User: What surface does this nanobody cover on its target, a bacterial DUF7662 domain-containing protein?

Target: MPGKYEPLELYLRAVSDKKNEITLSFTDVERIIGAKLPASAMAHQAWWGNQRDTRNRPQAHAWLSAGFRVDMVNQNGANASVRFIRRTKDSLQNP

Starting nanobody: DVQLQASGGGSVQAGGSLRLSCVASQNIKNFLVMGWYRQVPGSQRERVALISEDDSSEAGSVEGRFTISRDNAKNSIYLQMNNLKPEDSAVYYCRAINGRDYWGQGTQVTVSS

Backbone model:
């Protein structure tokens, strides 16, 4: 069964390899996944962390598996957004 | 309530080309991601190529031989497959996602030596 965040992984994999970054509003992320973001995503920057151990963090598994990492998070109301940047081979090996 | 109709499969000699088509029953601007997958009996479906709603096309890089494209006016995506090899033989499925996950019925590609 596909996980809640698989659509985000697939969306990011579909981003042109000529683009090294993409910024999505939280509303865009919710549209992509077909569900609301949890309260932790709204309140805690740690929810967006890039730790490689993603056993209990399916959202992070999605963007890391797609070859991205979170670079910036804005959790401020109407401007809430997240910026993903494409990982290099060196960044994939380094935490 | 989305239907995806894949076509364009068939038999071809190694080195040949095929173009697969997938027609959706809705405006494909409604899907955030569409793509092609393939499956041989006994294996899991393999992702071949994805394309996003903003027309950012990621060529499914089967050694650079396959290219995905989109035609919004025809509600279709395509897979251009060049320099086909016997190991490309599989059933090819199109997929579309808009919060829900939709699959087509597949089209058979057979590449002979």
């Amino acid at each position: 069964m596909p996980g809640k965040y698989e659509p985000l992984e697939l969306y990011l994999r579909a981003v042109s390899d000529k683009k090294n970054e993409i910024t999505l509003s939280f509303t865009d992320v919710e549209r992509i996944i077909g569900a609301k973001l949890p309260a932790s995503a709204m309140a805690h920057q740690a929810w967006w962390g890039n730790q490689r151990d993603t056993r209990n963090r399916p959202q992070a598994h999605a963007w890391l598996s797609a070859g991205f990492r979170v670079d910036m998070v804005n959790q401020n109301g109407a401007n809430a957004s997240v910026r993903f940047i494409r990982r290099t081979k060196d960044s994939l090996q380094n935490p | 309530d989305v239907q995806l109709q894949a076509s364009g499969g068939g038999s071809v000699q190694a080195g040949g080309s095929l173009r697969l088509s997938c027609v959706a029953s809705q405006n494909i601007k409604n899907f955030l991601v569409m793509g092609w997958y393939r499956q041989v009996p006994g294996s899991q479906r393999e992702r071949v190529a994805l394309i996003s709603e903003d027309d950012s096309s990621e060529a499914g890089s089967v050694e650079g031989r396959f290219t995905i494209s989109r035609d919004n006016a025809k509600n279709s995506i395509y897979l251009q497959m060049n320099n086909l090899k016997p190991e490309d033989s599989a059933v090819y499925y199109c997929r579309a996602i808009n919060g829900r996950d939709y699959w087509g019925q597949g089209t058979q590609v057979t590449v002979s030596s």

Expert: It covers a mostly helical patch, where the target's L10, Y11, A14 and I32 offer nonpolar surface alongside the charged E6, R13 and R31. Numbering runs sequentially along each chain and follows no antibody scheme. All structures and binding changes here are computed predictions, not measurements.

User: In the binder's CDR1, L32 rests against target R31 and I32. What does L32A do?

Expert: Predicted affinity is higher, and this mutant becomes the baseline. Alanine keeps the contact with target I32 and gives up R31, while binder E53 settles against target Y11. The smaller side chain may let neighboring residues fit more comfortably.

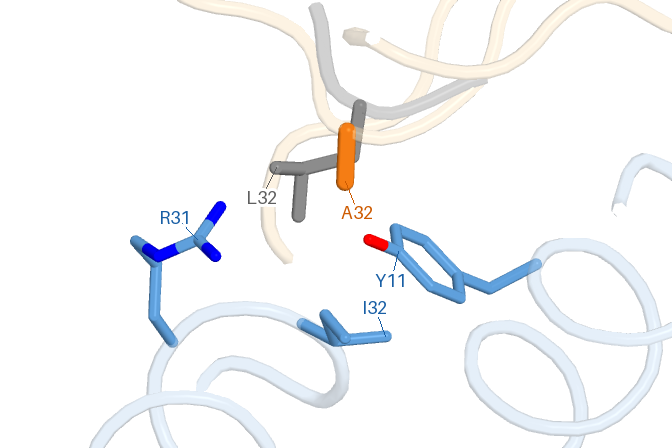
L32A is shown near target Y11, R31 and I32, with the old side chain gray, the new one orange and target residues blue. Here and below, any dashes link polar atoms that lie close in one sampled model; some don't hold up in repeat predictions, and the text doesn't count them.

User: R95 in CDR3 forms a salt bridge with target E6. What about R95G?

Expert: The mutant is far less likely to bind, by the model, so the baseline stays. No reliable bound arrangement emerges. Glycine removes both the charge and the reach of arginine, which suggests that the bridge helps anchor the binder.

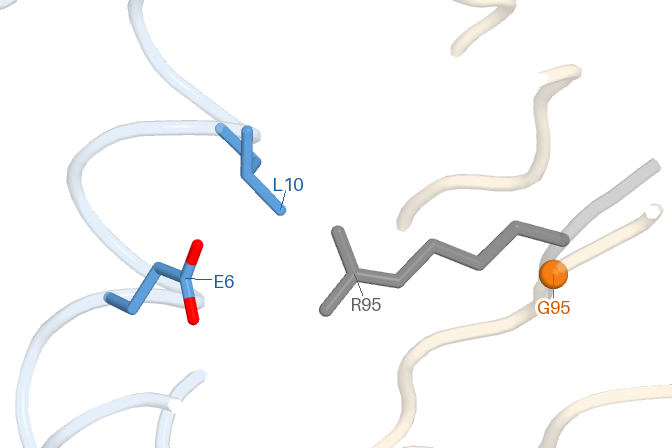
R95G is shown with target E6 and L10.

User: I51 in CDR2 grazes target A14, and G99 in CDR3 skims target R31 through G34. How does I51F+G99R fare?

Expert: It is computed to be strongly unfavorable and is dropped. Binder F51 still hardly reaches target A14, while R99 lies against target G34. Losing glycine's flexibility could strain CDR3, or phenylalanine could disturb the binder's own packing; the pair does not separate these possibilities.

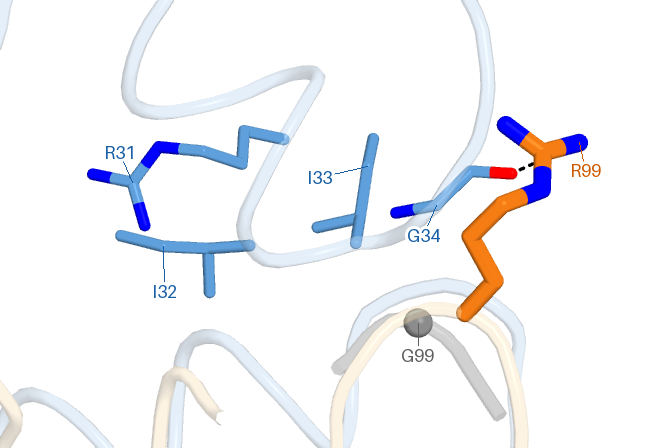
G99R is shown with target R31, I32, I33 and G34.

User: And I51F+I97Y, where CDR3's I97 sits against target P7?

Expert: Predicted affinity is lower, so neither mutation is kept. Binder Y97 retains P7, touches target I33 and hydrogen-bonds to its backbone, while F51 stays marginal. These added contacts do not explain the loss. I51F appears in both unfavorable pairs, making it a suspect, but it is not tested alone.

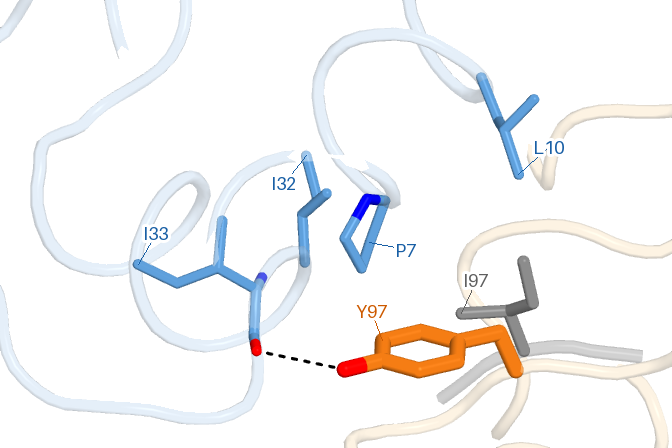
I97Y is shown with target P7, L10, I32 and I33.

User: What if R95L puts a nonpolar side chain in place of the arginine that pairs with target E6?

Expert: Predicted affinity is much lower, and R95 stays. As with glycine, the model cannot place the binder with confidence. Leucine's bulk is apparently no substitute for a charge opposite the glutamate.

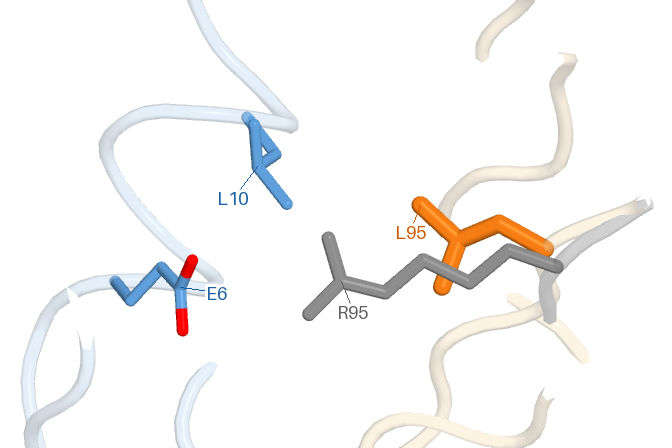
R95L is shown with target E6 and L10.

User: V33 in CDR1 contacts target L10 and Y11, and S52 in CDR2 just brushes target A14. What happens with V33I+S52A?

Expert: Predicted affinity is about the same, leaving the baseline unchanged. The binder's I33 keeps both partners and its A52 meets target Y11. Binder S57 gains a backbone hydrogen bond with target A14, while binder L50 loses contact with that alanine. The gains and losses may cancel.

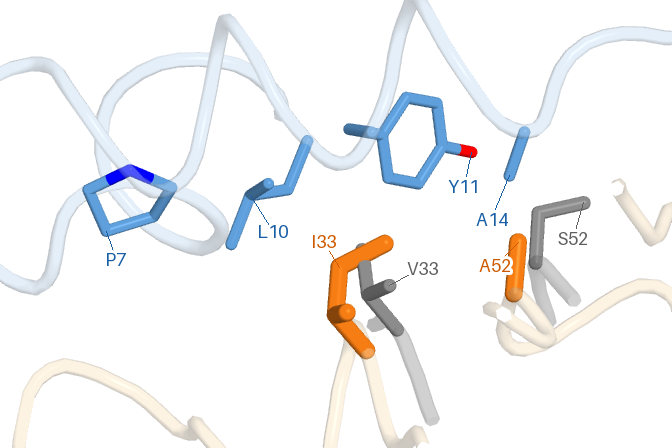
V33I+S52A is shown with target P7, L10, Y11 and A14.

User: D55 in CDR2 has no lasting contact with the target. What does D55H give?

Expert: It is computed to be favorable and joins L32A in the baseline. Histidine nestles among target Y11, A14, V15, K19 and I22. Binder S56 gains a backbone hydrogen bond with A14, and binder S57 touches A14 and hydrogen-bonds to the backbone of target R13. Meanwhile, binder E53 loses its contacts with target Y11 and its salt bridge to R31. A largely neutral ring probably suits this mostly nonpolar patch better than a carboxylate, which is costly to strip of water.

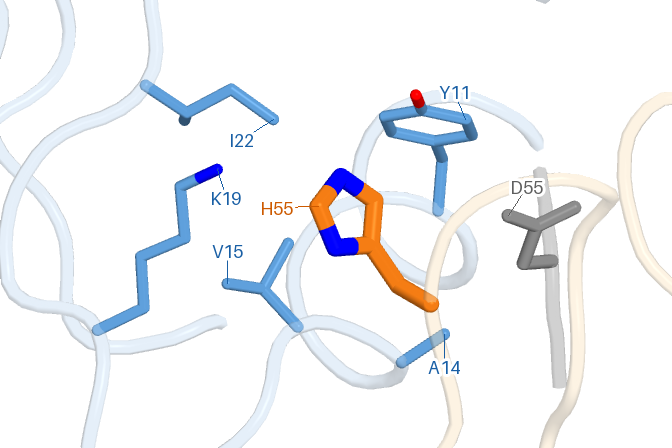
D55H is shown with target Y11, A14, V15, K19 and I22, with the old binder overlaid on the new pose.

User: Binder A32 now touches target I32, and binder S52 touches target Y11. What about A32V+S52A?

Expert: The model finds it about as likely to bind, so it is not adopted. Valine adds target R31, alanine keeps Y11, and binder E53 regains its hydrogen bond and packing with Y11 and its bridge to R31. However, binder H55 loses target K19 and I22. CDR2 seems to trade one set of contacts for another.

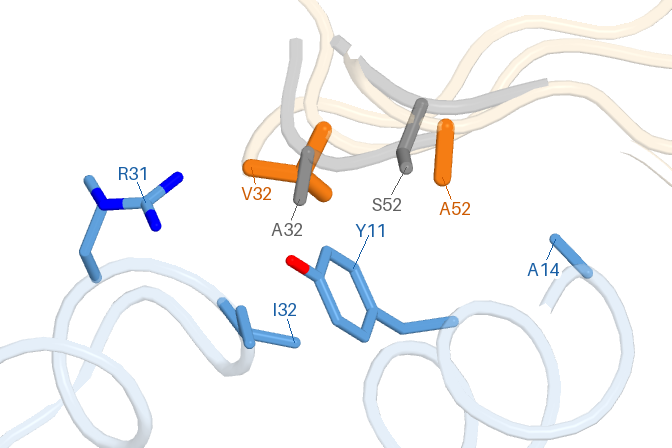
A32V+S52A is shown with target Y11, A14, R31 and I32.

User: H55L replaces the binder ring lying among target Y11, A14, V15, K19 and I22. How does it compare?

Expert: Predicted affinity is far lower, and H55 remains. Leucine finds no stable contact, and binder S56 and S57 lose their hydrogen bonds to the target backbone, although binder E53 returns to target Y11 and R31. Being nonpolar is apparently not enough here; histidine's flat shape or polar nitrogens may help seat the loop.

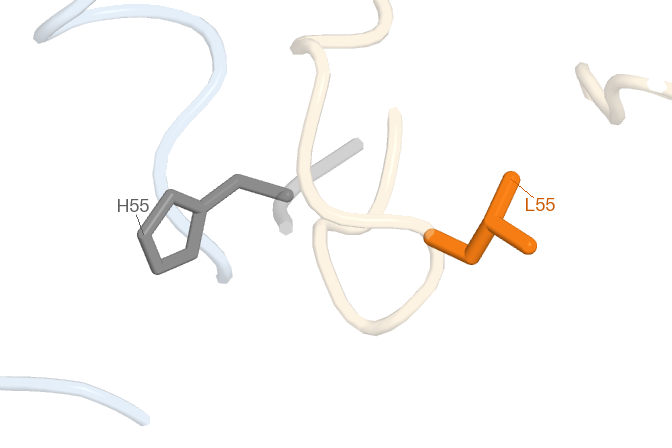
H55L is shown with the old binder overlaid on the new pose and no target residue near enough to draw.

User: R95K changes the binder's salt-bridge partner for target E6 to lysine. What is the result?

Expert: This is computed to be unfavorable, though less severely than glycine or leucine, and arginine is retained. Lysine still bridges to E6, but binder D101 now lies near that glutamate and may repel it. Charge seems to do part of the job, with arginine's longer reach and broad tip perhaps supplying better geometry.

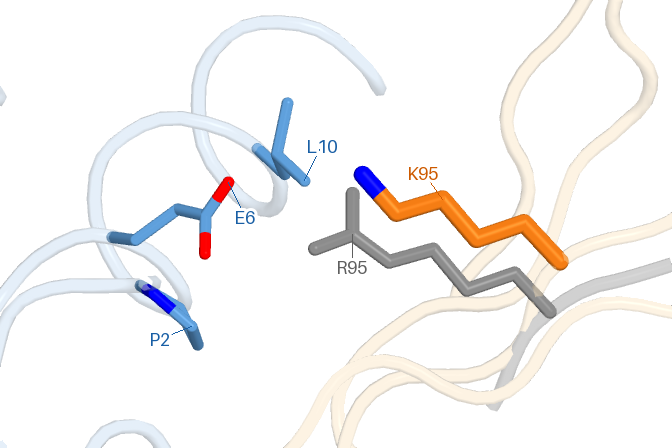
R95K is shown with target P2, E6 and L10.

User: How about A32V+N98R? Binder A32 contacts target I32, and N98 in CDR3 only grazes target G34.

Expert: This mutant is more likely to bind, by the model, and both mutations enter the baseline. Valine still touches target I32, and arginine has no consistent partner, so the contacts do not explain the gain. Neither mutation can be credited separately.

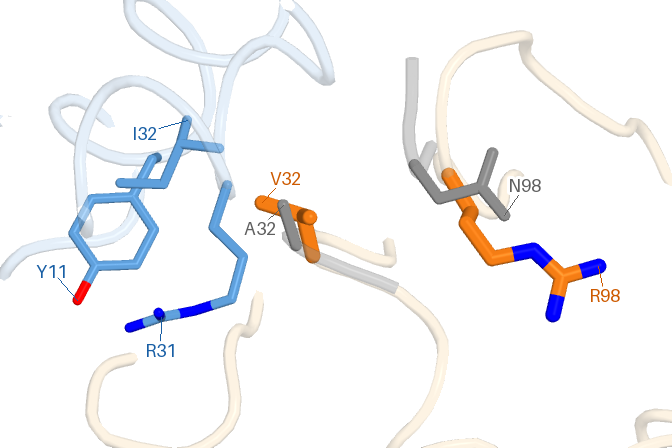
A32V+N98R is shown with target Y11, R31 and I32.

User: With binder V32 against target I32 and H55 in the patch around target V15, what does V32P+H55Y do?

Expert: Predicted affinity is lower, so the baseline holds. Both new residues keep the same partners, and binder E63 comes near the like-charged target D17. That repulsion, proline's backbone restriction or tyrosine's larger ring could each contribute.

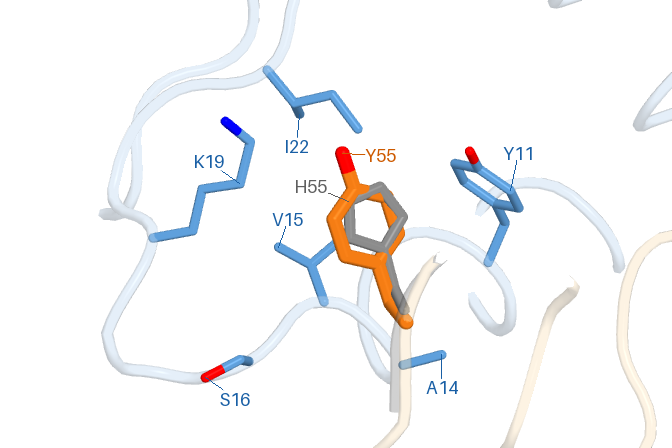
H55Y is shown with target Y11, A14, V15, S16, K19 and I22.

User: H55M+R95H alters the binder's contact with that same patch and its bridge to target E6. What follows?

Expert: The pair is computed to be highly unfavorable and is discarded. Methionine holds only target V15 and K19, while the new histidine loses the bridge and scarcely reaches target L10. Both anchors probably weaken, in line with the single mutations at these positions, but their shares are unknown.

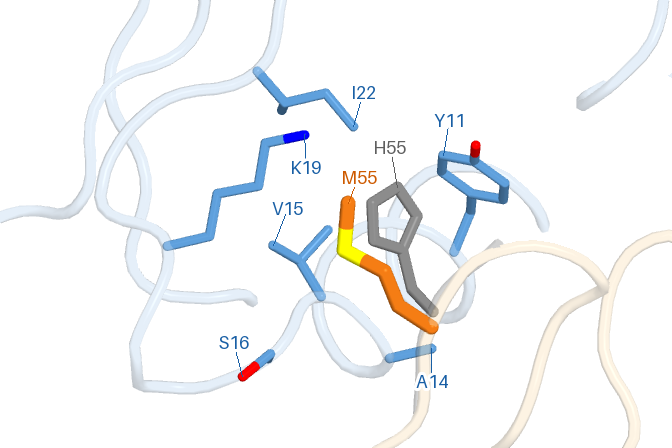
H55M is shown with target Y11, A14, V15, S16, K19 and I22.

User: What about I97V, shortening the CDR3 residue that rests on target P7?

Expert: Predicted affinity is essentially unchanged, and the baseline keeps I97. Valine still meets P7, so isoleucine's extra carbon appears to add little.

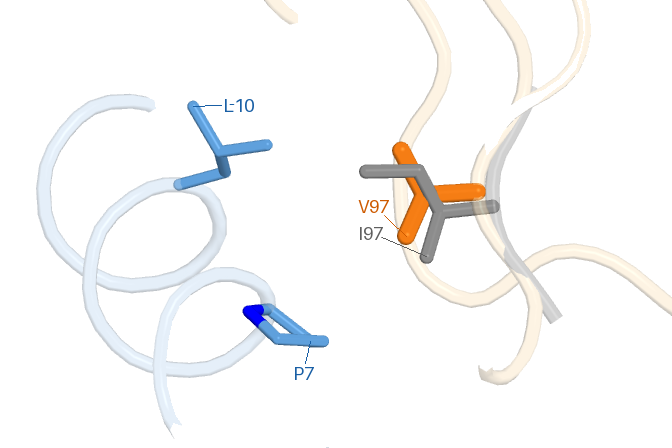
I97V is shown with target P7 and L10.

User: Binder S57 lies against target A14 and hydrogen-bonds to the backbone at R13 and A14, while D101 in CDR3 touches target P2. How does S57D+D101M do?

Expert: By the model, it is much less likely to bind, and it is set aside. Aspartate loses those hydrogen bonds and only brushes R13. Methionine touches target P2 and P7, and binder V32 gains target Y11, but binder V33, S52 and H55 lose target L10, Y11 and I22, respectively. Unlike serine's hydroxyl, a carboxylate cannot donate a hydrogen bond to a backbone carbonyl, which may unseat CDR2. D101M could also contribute.

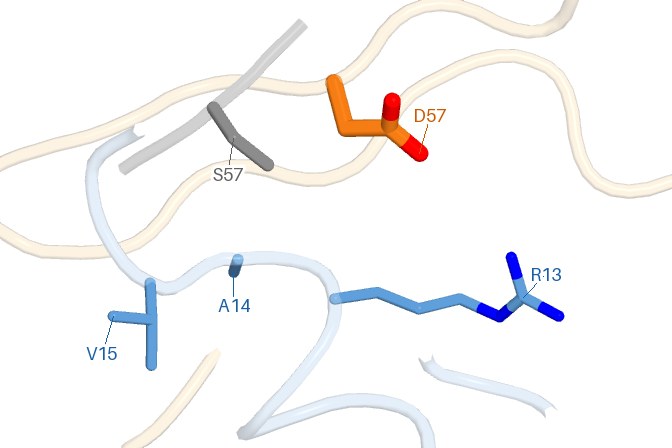
S57D is shown with target R13, A14 and V15.

User: In CDR2, S52 touches target Y11, and E53 currently has no stable partner. What does S52A+E53D do?

Expert: Predicted affinity is higher, making this the baseline. Alanine keeps Y11, while aspartate lies against that tyrosine, hydrogen-bonds to it and forms a salt bridge with target R31. The shorter acid may reach these partners without pulling binder H55 away. Earlier pairs containing S52A are computed to be neutral, which hints at E53D, but no mutant isolates it.

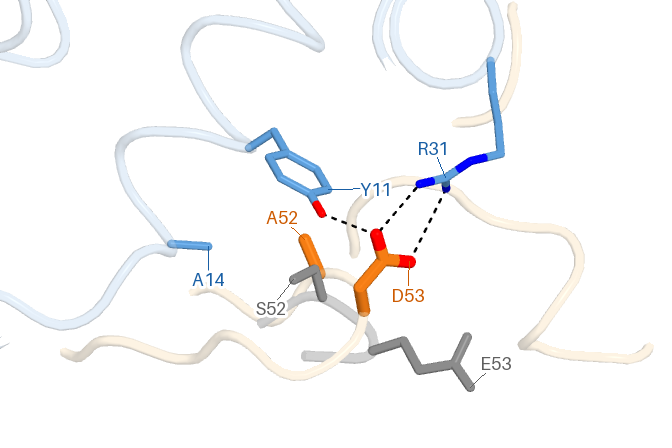
S52A+E53D is shown with target Y11, A14 and R31.

User: Binder V33 sits on target L10 and Y11, and R100 in CDR3 on target M1. What about V33Y+R100F?

Expert: Predicted affinity is much lower, so both are rejected. Phenylalanine keeps M1, but tyrosine retains only L10. Binder L50 also loses target L10, and binder H55 loses target I22. A large ring at binder position 33 may wedge the surfaces apart, although an effect of R100F cannot be excluded.

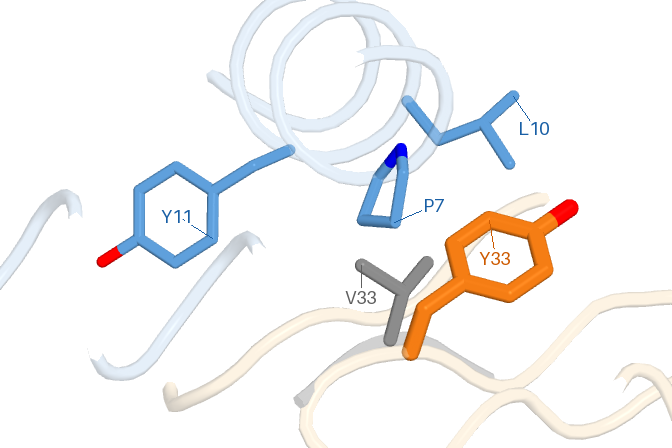
V33Y is shown with target P7, L10 and Y11.

User: Which design comes out best overall?

Expert: The baseline carrying L32V+S52A+E53D+D55H+N98R relative to the start. Its predicted affinity is far higher than the starting nanobody's, and its interface is modelled with confidence.

Final nanobody: DVQLQASGGGSVQAGGSLRLSCVASQNIKNFVVMGWYRQVPGSQRERVALIADDHSSEAGSVEGRFTISRDNAKNSIYLQMNNLKPEDSAVYYCRAIRGRDYWGQGTQVTVSS

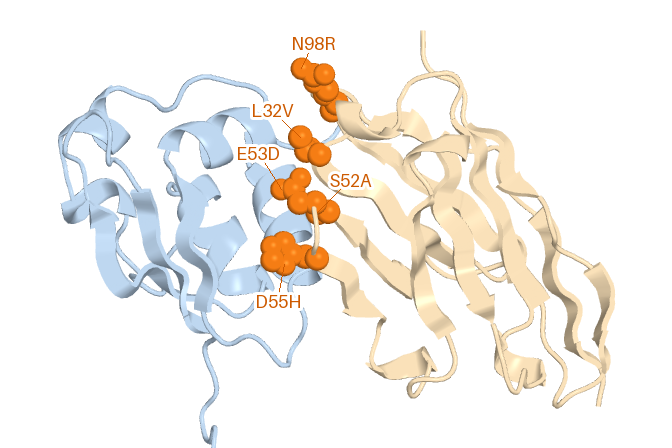
The whole final complex is shown with the target pale blue, the binder pale orange and the side chains that differ from the start as orange spheres.

User: What does this target want from a binder?

Expert: The predictions favor arginine at binder position 95, paired with target E6, and histidine at 55, against target Y11, A14, V15 and I22. They also favor a CDR2 that follows the target backbone through S56 and S57, with the A52 and D53 pair engaging target Y11 and R31.

Modest nonpolar side chains complete the modelled fit: binder V32 on target I32, V33 on target L10 and Y11, L50 on target L10, R13 and A14, and isoleucine or valine at 97 on target P7. Binder R98 comes along with a favorable pair but has no clear interface role.

The predictions argue against replacing binder R95, even with lysine, or putting leucine at 55. Less certainly, because these mutations come in pairs, they disfavor proline at 32, aspartate at 57, large rings at 33 or 51, and arginine at 99.